# Substitutions in a minibinder against CheW

The target was the chemotaxis protein CheW from Alsobacter, or possibly one domain of it. In bacteria, CheW couples chemoreceptors to the kinase CheA.

The binding site lay mostly on beta strands, with a helical segment and several loops alongside. It offered valines and isoleucines for packing, accessible backbone for hydrogen bonds, and charged side chains of both signs.

Target sequence: MSAALRDYSLQDHESTNLSQVVTFTVHERLFGTPVSAVREIRGWQPATALPNAEPHVLGVLNLRGSIIVVYDLRSRLGLGSTERTRSTVTIVVDAGERLVGLLADAVSDILDVEPEDLRDPPVGVMDSDDGLLDKLIVKNDTVISLLNINAIVGA

Starting binder, a helical design of 64 residues: PPDEESTNRLYRELFELIKYMRENGISFSERIRRIIRLIFRALRRGDPEEAERAINELEAVLNQ

The predicted pose of the binder on its target:
Amino acid sequence: MSAALRDYSLQDHESTNLSQVVTFTVHERLFGTPVSAVREIRGWQPATALPNAEPHVLGVLNLRGSIIVVYDLRSRLGLGSTERTRSTVTIVVDAGERLVGLLADAVSDILDVEPEDLRDPPVGVMDSDDGLLDKLIVKNDTVISLLNINAIVGA
Amino acid sequence: PPDEESTNRLYRELFELIKYMRENGISFSERIRRIIRLIFRALRRGDPEEAERAINELEAVLNQ
């Protein structure tokens, strides 16, 4: 049963395509997303607020003619609100049928990820209870929380 | 002082190289990862000259 669930990684897009992960910080915690999902990384820029949007939705940006929605990862993860600094970045990721922006405190590294580095998120952790994490990456005594992009951008 | 457009250009250049490495099956060696971390650090500090120099070093490593 467990081996069959790991073999389902070919049916789980994140596991199957997860050879490199870009890592970034949100409130001193380390998160990641597959490099294959990243379209680009930008420095901070103001988003145009949307009326009646959820608190974690900062607004929209015009990215070379495309309108993208920008999400504050601190707010989405229940860790407060992002305070802009020189290191603040917008990570533009492919969320399926559209691009979205994820506001993070800083980008930090790119890591190779092996299947044996992956763990399921613990049951009962607030982030994992909402489905906001896909997997954990445990590598060299470091734990990186892999974001579930579709859950982050969903309602 | 660096502006957001210079920072955005340098991040874009870096990610184009990262995608190139992925598309060509190039491993992220210790040397390559060290250079990438230097680029990220330079961009976080607002030092585009250091970042561009490190990007040029990465390009040189990839063209050998």

At the start, Tyr11, Phe15 and Ile18 on the binder's first helix, and Ile36 and Phe40 on its second, covered the site's nonpolar residues. Phe28 joined them from the connecting loop, and polar residues made contacts around this patch.

All structures and binding outcomes here were computed predictions, untested by experiment. Each mutant was built on and compared with the reference, meaning the best design up to that point.

## 1. R44L

R44L was predicted to bind far worse than the starting design. On the second helix, Arg44 had rested against target Ser87 and Ala106 and hydrogen-bonded to the backbone of Val107. A leucine side chain is shorter and cannot donate that bond, which may explain the loss, although the mutant could not be placed reliably on the target.

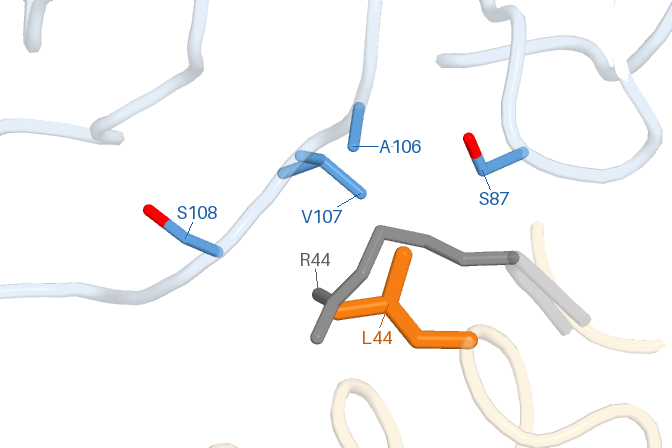
R44L, with the old side chain in gray, the new one in orange, and target Ser87, Ala106, Val107 and Ser108 in blue. Throughout, dashed lines are the polar contacts of just the one model drawn; a bond that most other predictions lack is treated as absent in the text.

## 2. R33I

With R33I, predicted binding stayed about the same. Arg33, also on the second helix, only grazed target Asp109 and Ile110, and isoleucine brushed those two and Asp112. Neither side chain was much engaged in this setting, and the reference was kept.

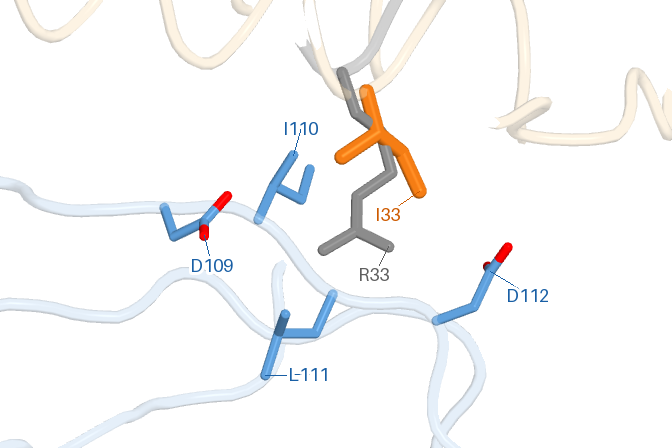
R33I beside target Asp109, Ile110, Leu111 and Asp112.

## 3. Y11W

The Y11W mutant was predicted to bind about as well as the reference. Tryptophan preserved the tyrosine's packing against target Ile41, Val89 and Val107 and also reached Arg42. The patch apparently had room for a larger aromatic ring without rewarding it, so Tyr11 stayed in the binder.

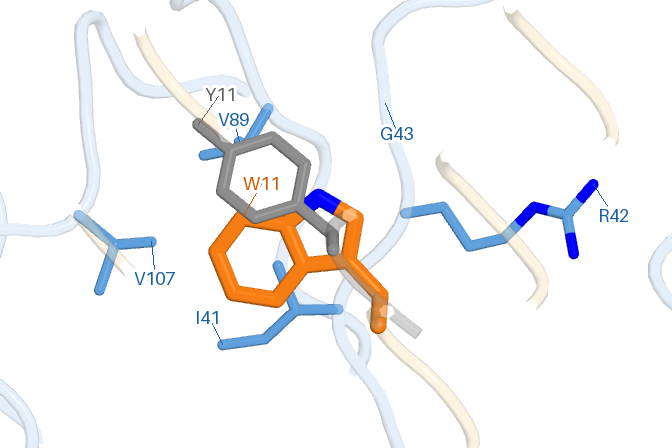
Y11W among target Ile41, Arg42, Val89 and Val107.

## 4. E4V, N8V, K19S and F28L

Together, E4V, N8V, K19S and F28L made predicted binding much worse. In the reference, binder Glu4 formed a salt bridge with target Arg84, while binder Asn8 lay against target Arg42 and hydrogen-bonded to the Gly43 backbone. The binder's Lys19 skimmed target Arg39, and its Phe28 covered target Gln20 and Ile110.

Valine side chains could supply neither polar bond, a plausible cost. With four changes and no dependable model of the complex, however, no single substitution could be blamed.

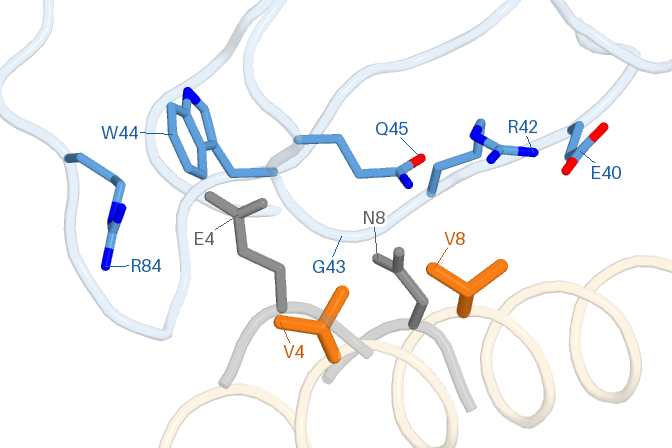
N8V and E4V near target Arg42, Gly43, Trp44 and Arg84.

## 5. K19L

K19L made no appreciable difference to predicted binding and was not kept. On the first helix, a glancing contact with target Arg39 gave way to equally faint ones with Val35 and Val38. A nonpolar side chain generally helps when it becomes buried, and this leucine hardly reached the surface.

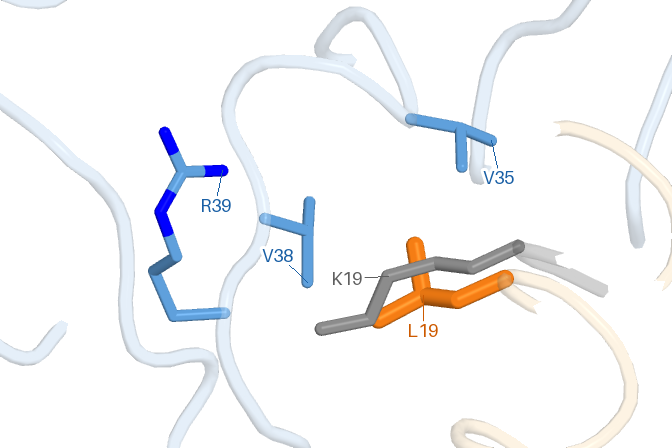
K19L with target Val35, Val38 and Arg39.

## 6. E4L, I18K, F28I and R37Y

The mutant carrying E4L, I18K, F28I and R37Y was predicted to bind far worse. It removed the charges that had paired binder Glu4 with target Arg84 and binder Arg37 with target Asp109. It also altered two residues that packed against target Ile110, making one a lysine. Lost salt bridges or a charge on nonpolar surface could each have hurt, but no reliable bound arrangement emerged and the effects could not be separated.

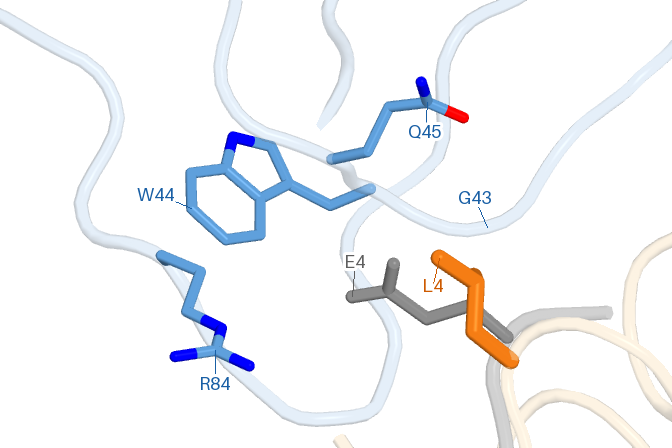
E4L near target Gly43, Trp44, Gln45 and Arg84.

## 7. R45Y

Predicted binding was essentially unchanged by R45Y. The backbone of binder Arg45 had hydrogen-bonded to target Arg86, which the tyrosine only brushed. Neighbouring Arg44 on the binder also lost its bond to the backbone of target Val107, suggesting that this bond alone did not account for the R44L result. The starting design remained the reference.

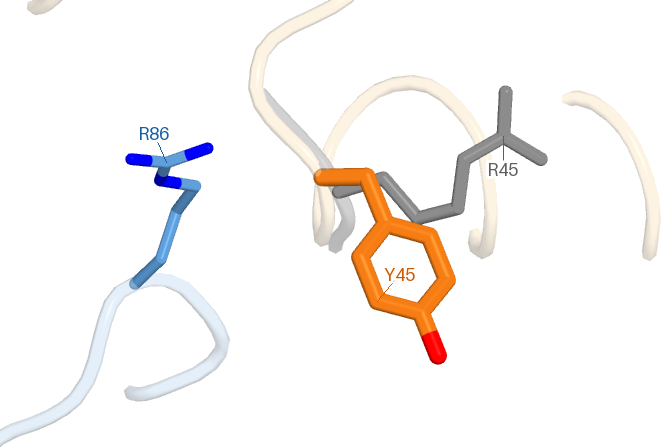
R45Y next to target Arg86.

## 8. G46D

G46D left the binder predicted to bind about as well as before. In the loop after the second helix, aspartate packed against target Arg86, which glycine had scarcely reached, and binder Arg33 gained contact with target Leu111. These additions brought no clear benefit, and the glycine was retained.

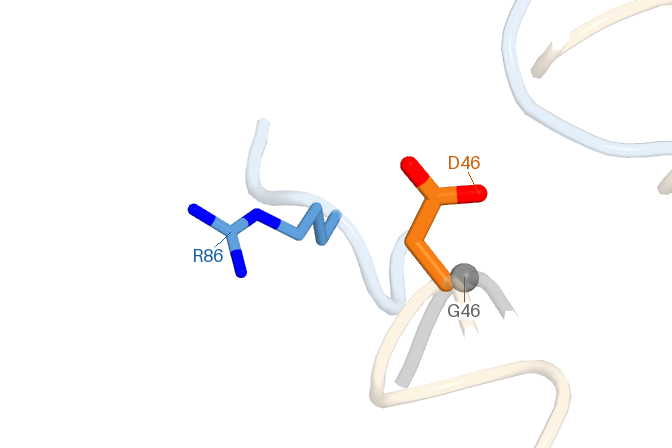
G46D alongside target Arg86.

## 9. F28I

On its own, F28I was predicted to bind better, and this mutant became the reference. Isoleucine kept the loop's packing against target Gln20 and Ile110 and added Asp112, to which its backbone also hydrogen-bonded. Elsewhere, binder Arg33 settled against target Leu111, and binder Arg12 no longer sat close to the like charge of target Arg64.

The smaller, branched side chain may have let the loop seat more closely. The same substitution had been part of mutant 6, showing how a poor combination can conceal a useful change.

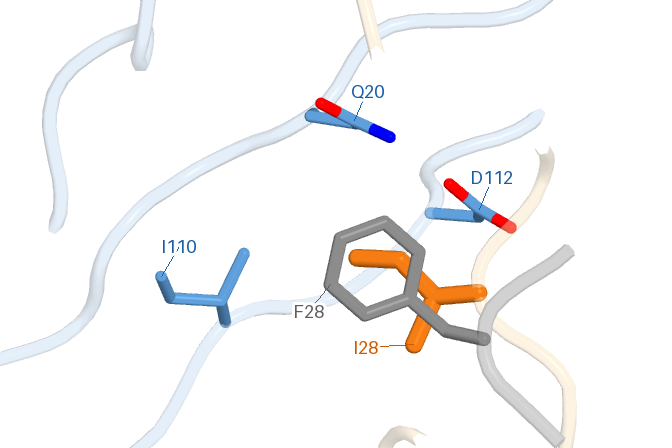
F28I with target Gln20, Ile110 and Asp112.

## 10. F15L, R33F, R37Q and R44Y

Combining F15L, R33F, R37Q and R44Y gave far worse predicted binding. In the new reference, binder Phe15 covered target Val35, Val38, Ile41 and Ile110. The binder's Arg33 and Arg37 both formed salt bridges with target Asp109, and its Arg44 bonded to the target backbone. Losing three arginines along one helix may have been costly, but the mutant's placement was too uncertain to identify a cause.

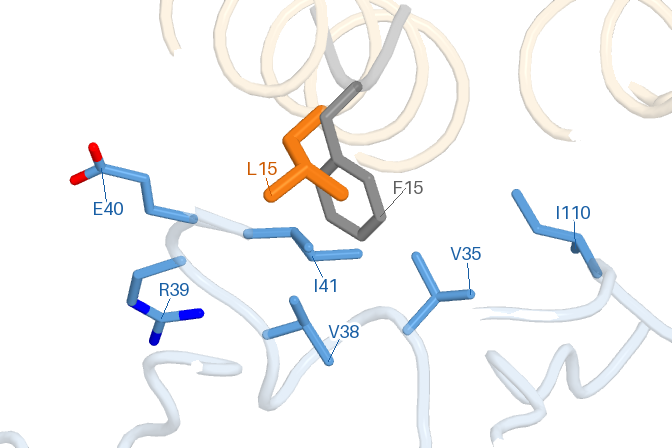
F15L among target Val35, Val38, Ile41 and Ile110.

## 11. R33M

R33M was predicted to bind much worse than the reference. Methionine lay against target Ile110, giving up the arginine's salt bridge to Asp109 and its packing with Leu111. Binder Arg12 also returned to the vicinity of target Arg64.

Since R33I had been harmless earlier, the cost of replacing this arginine probably depended on the replacement and the surrounding design, beyond the salt bridge itself.

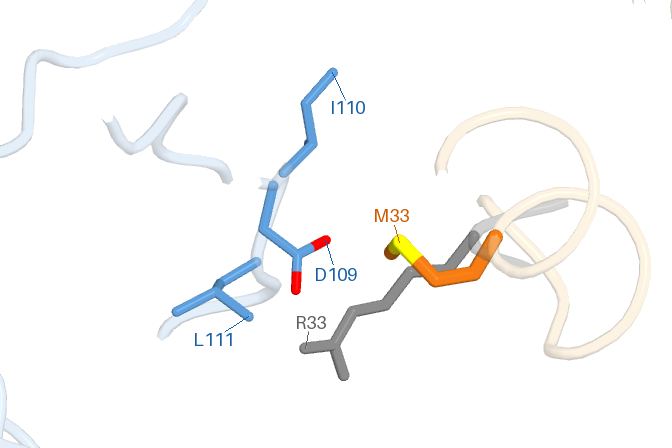
R33M beside target Asp109, Ile110 and Leu111.

## 12. F40L

Predicted binding improved with F40L, which joined F28I in the reference. On the second helix, phenylalanine had spanned target Val107, Ser108, Asp109 and Ile110, whereas leucine packed only against Val107 and Asp109. The contacts did not explain the gain, though a compact nonpolar side chain may have fitted this strand more comfortably.

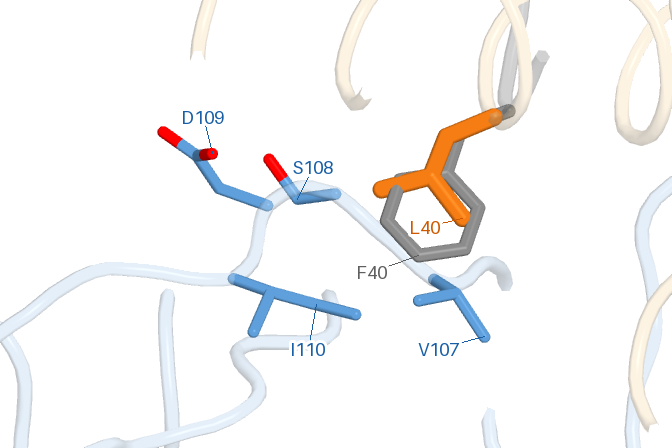
F40L against target Val107, Ser108, Asp109 and Ile110.

## 13. F15M, I18V, R22N and S27K

The mutant with F15M, I18V, R22N and S27K was predicted to bind better, and all four substitutions were carried forward. Binder Met15 kept target Val38 and Ile41 from the phenylalanine's wider footprint, while binder Val18 met target Val35 and Ile110 as isoleucine had.

Where binder Arg22 had leaned on target Ser36, asparagine packed against Val35 and hydrogen-bonded to Ser19 and Gln20, reaching the latter through its backbone too. Binder Ser27 had hardly touched target Asp112, but lysine lay against it and formed a salt bridge with Glu114. The backbone of binder Ile26 also gained a bond to target Gln20.

Smaller side chains on the first helix may have made room for this polar network, but no substitution could be credited alone.

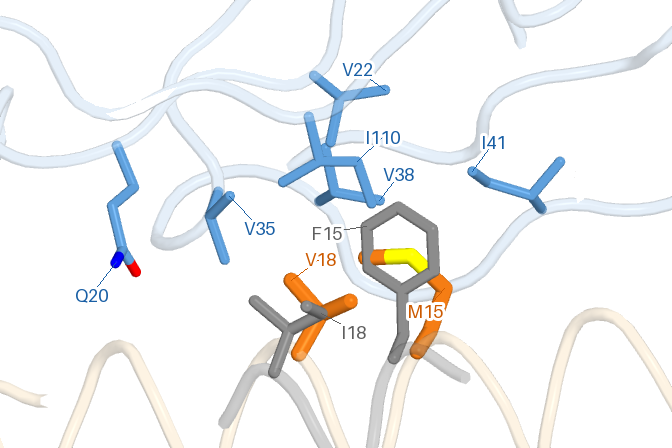
F15M and I18V with target Gln20, Val22, Val35, Val38, Ile41 and Ile110.

## 14. E4P

E4P had little effect on predicted binding and was not adopted. By now, binder Glu4 only skirted target Trp44 and Arg84, and proline made no lasting contact. Proline usually disrupts helices, but was probably tolerated so near the start of this one.

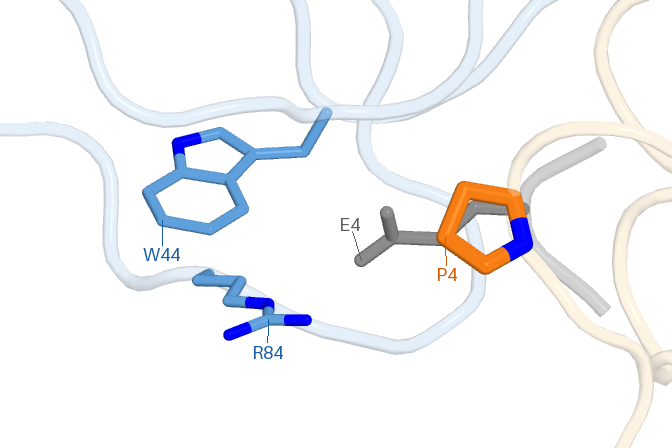
E4P near target Trp44 and Arg84.

## 15. R45E

The charge reversal R45E was predicted to bind much like the reference, which stayed in place. Glutamate might in principle have paired with target Arg86, but it touched that residue as lightly as the arginine had. Merely placing opposite charges near each other did not produce a salt bridge.

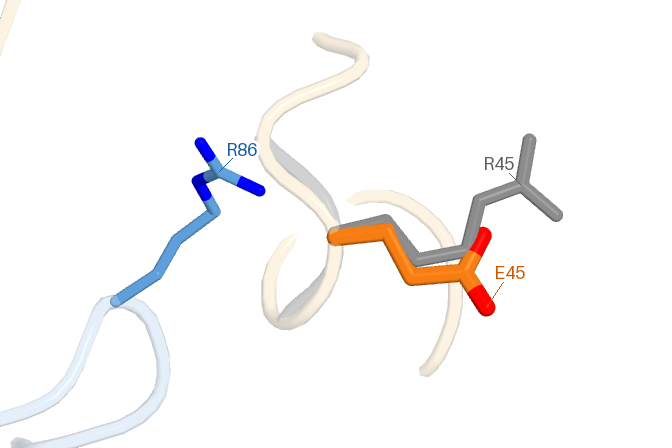
R45E beside target Arg86, with the old binder laid onto the new pose.

## 16. L40E

With L40E, the binder was predicted to bind worse. Glutamate still packed against target Val107 and gained a hydrogen bond to Ser87, but no longer rested on Asp109. Binder Arg44 exchanged its bond to the target Val107 backbone for one from its own backbone to target Arg86, and binder Ile28 lost its packing with target Leu111.

Partly burying a carboxylate near an acidic target residue probably cost more than the new bonds returned. Leucine was retained.

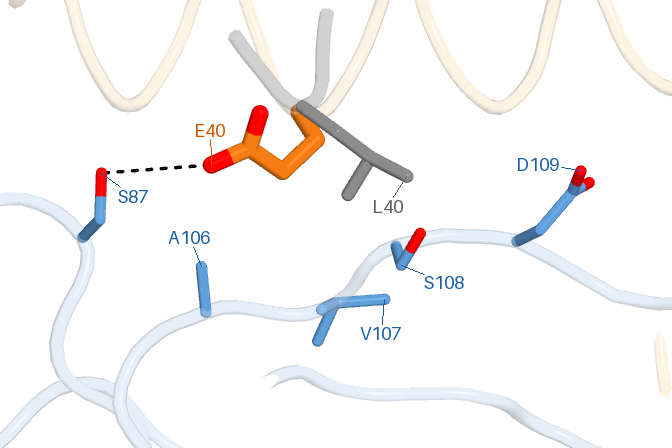
L40E with target Ser87, Ala106, Val107, Ser108 and Asp109.

## 17. D3E, K19H, R33K and I55V

D3E, K19H, R33K and I55V together left predicted binding about level, and none was kept. Binder Glu3 turned a faint contact with target Arg86 into a salt bridge, and binder His19 preserved the lysine's hydrogen bond to the backbone of target Val38. Position 55, on the third helix, had no steady contact in either form.

Binder Lys33 lost the arginine's hold on target Asp109 and Leu111, and binder Ile28 stopped packing against target Gln20. Gains may have offset losses, or the arginine may have mattered less in this design.

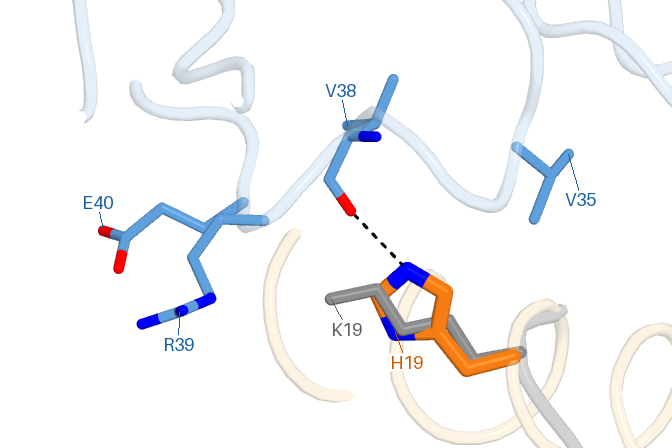
K19H, one of the four substitutions, near target Val35, Val38, Arg39 and Glu40.

## 18. K19H

K19H alone was predicted to bind about as well as the reference. Histidine and lysine each hydrogen-bonded to the backbone of target Val38, so either donor appeared adequate. Lysine stayed.

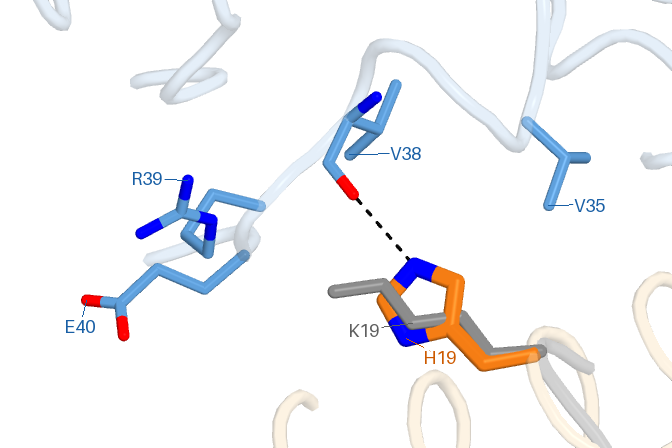
K19H with target Val35, Val38, Arg39 and Glu40.

## 19. E4D, M15N, R33K and I36T

The combination of E4D, M15N, R33K and I36T was predicted to bind far worse. The binder shifted on the target, its Asn15 leaving target Val38 to lie against Glu40 and Ile41 and bond to the Ile41 backbone. Binder Lys33 paired with target Asp112 instead of Asp109, binder Thr36 still met target Ile110, and binder Asp4 made no stable contact.

The binder's Tyr11 and Leu14 gained packing along target residues 41 to 43, but its Asn8 lost target Arg42 and Gly43, and its Val18 lost target Val35. Making two nonpolar positions polar may have unseated the helices, although neither change was tested alone.

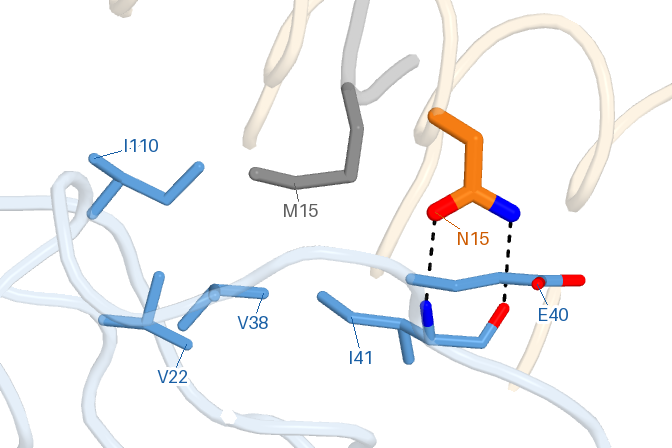
M15N among target Val22, Val38, Glu40, Ile41 and Ile110.

## The final design and what the site favored

The best design was mutant 13, carrying F15M, I18V, R22N, S27K, F28I and F40L. It was predicted to bind far better than the start, and its interface was modelled with confidence.

Final sequence: PPDEESTNRLYRELMELVKYMNENGIKISERIRRIIRLILRALRRGDPEEAERAINELEAVLNQ

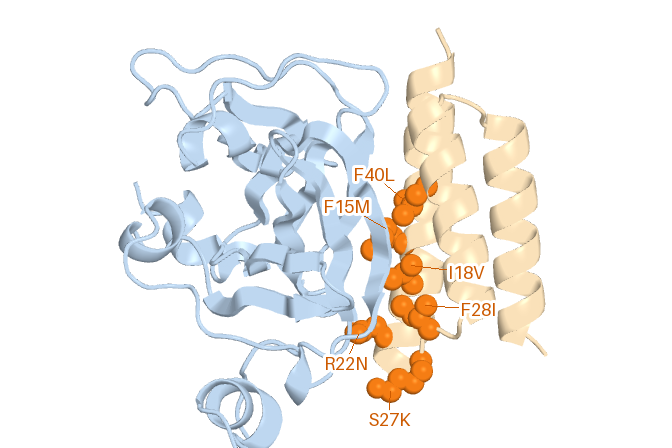
The final complex, with the target in pale blue, the binder in pale orange and the side chains that differ from the start as orange spheres.

The predictions favored a nonpolar centre of moderately sized side chains. Isoleucine at binder position 28 and leucine at 40 each outperformed phenylalanine. The binder's Met15, Val18 and Ile36 covered target Val35, Val38, Ile41 and Ile110, while either tyrosine or tryptophan served at binder position 11.

Around that centre, the favored design used polar side chains. Binder Asn8, Lys19 and Arg44 bonded to the target backbone, and binder Asn22 to target Ser19 and Gln20. Positive charges met the acidic stretch, with binder Arg33 and Arg37 at target Asp109 and binder Lys27 at target Glu114. Several of these positions were changed only in groups, so their individual worth remained uncertain.

Single substitutions at binder positions 4, 19, 45 and 46 changed little. The predictions argued against leucine at 44, methionine at 33 and glutamate at 40, and against combinations that stripped away several polar contacts or put polar side chains into the nonpolar centre.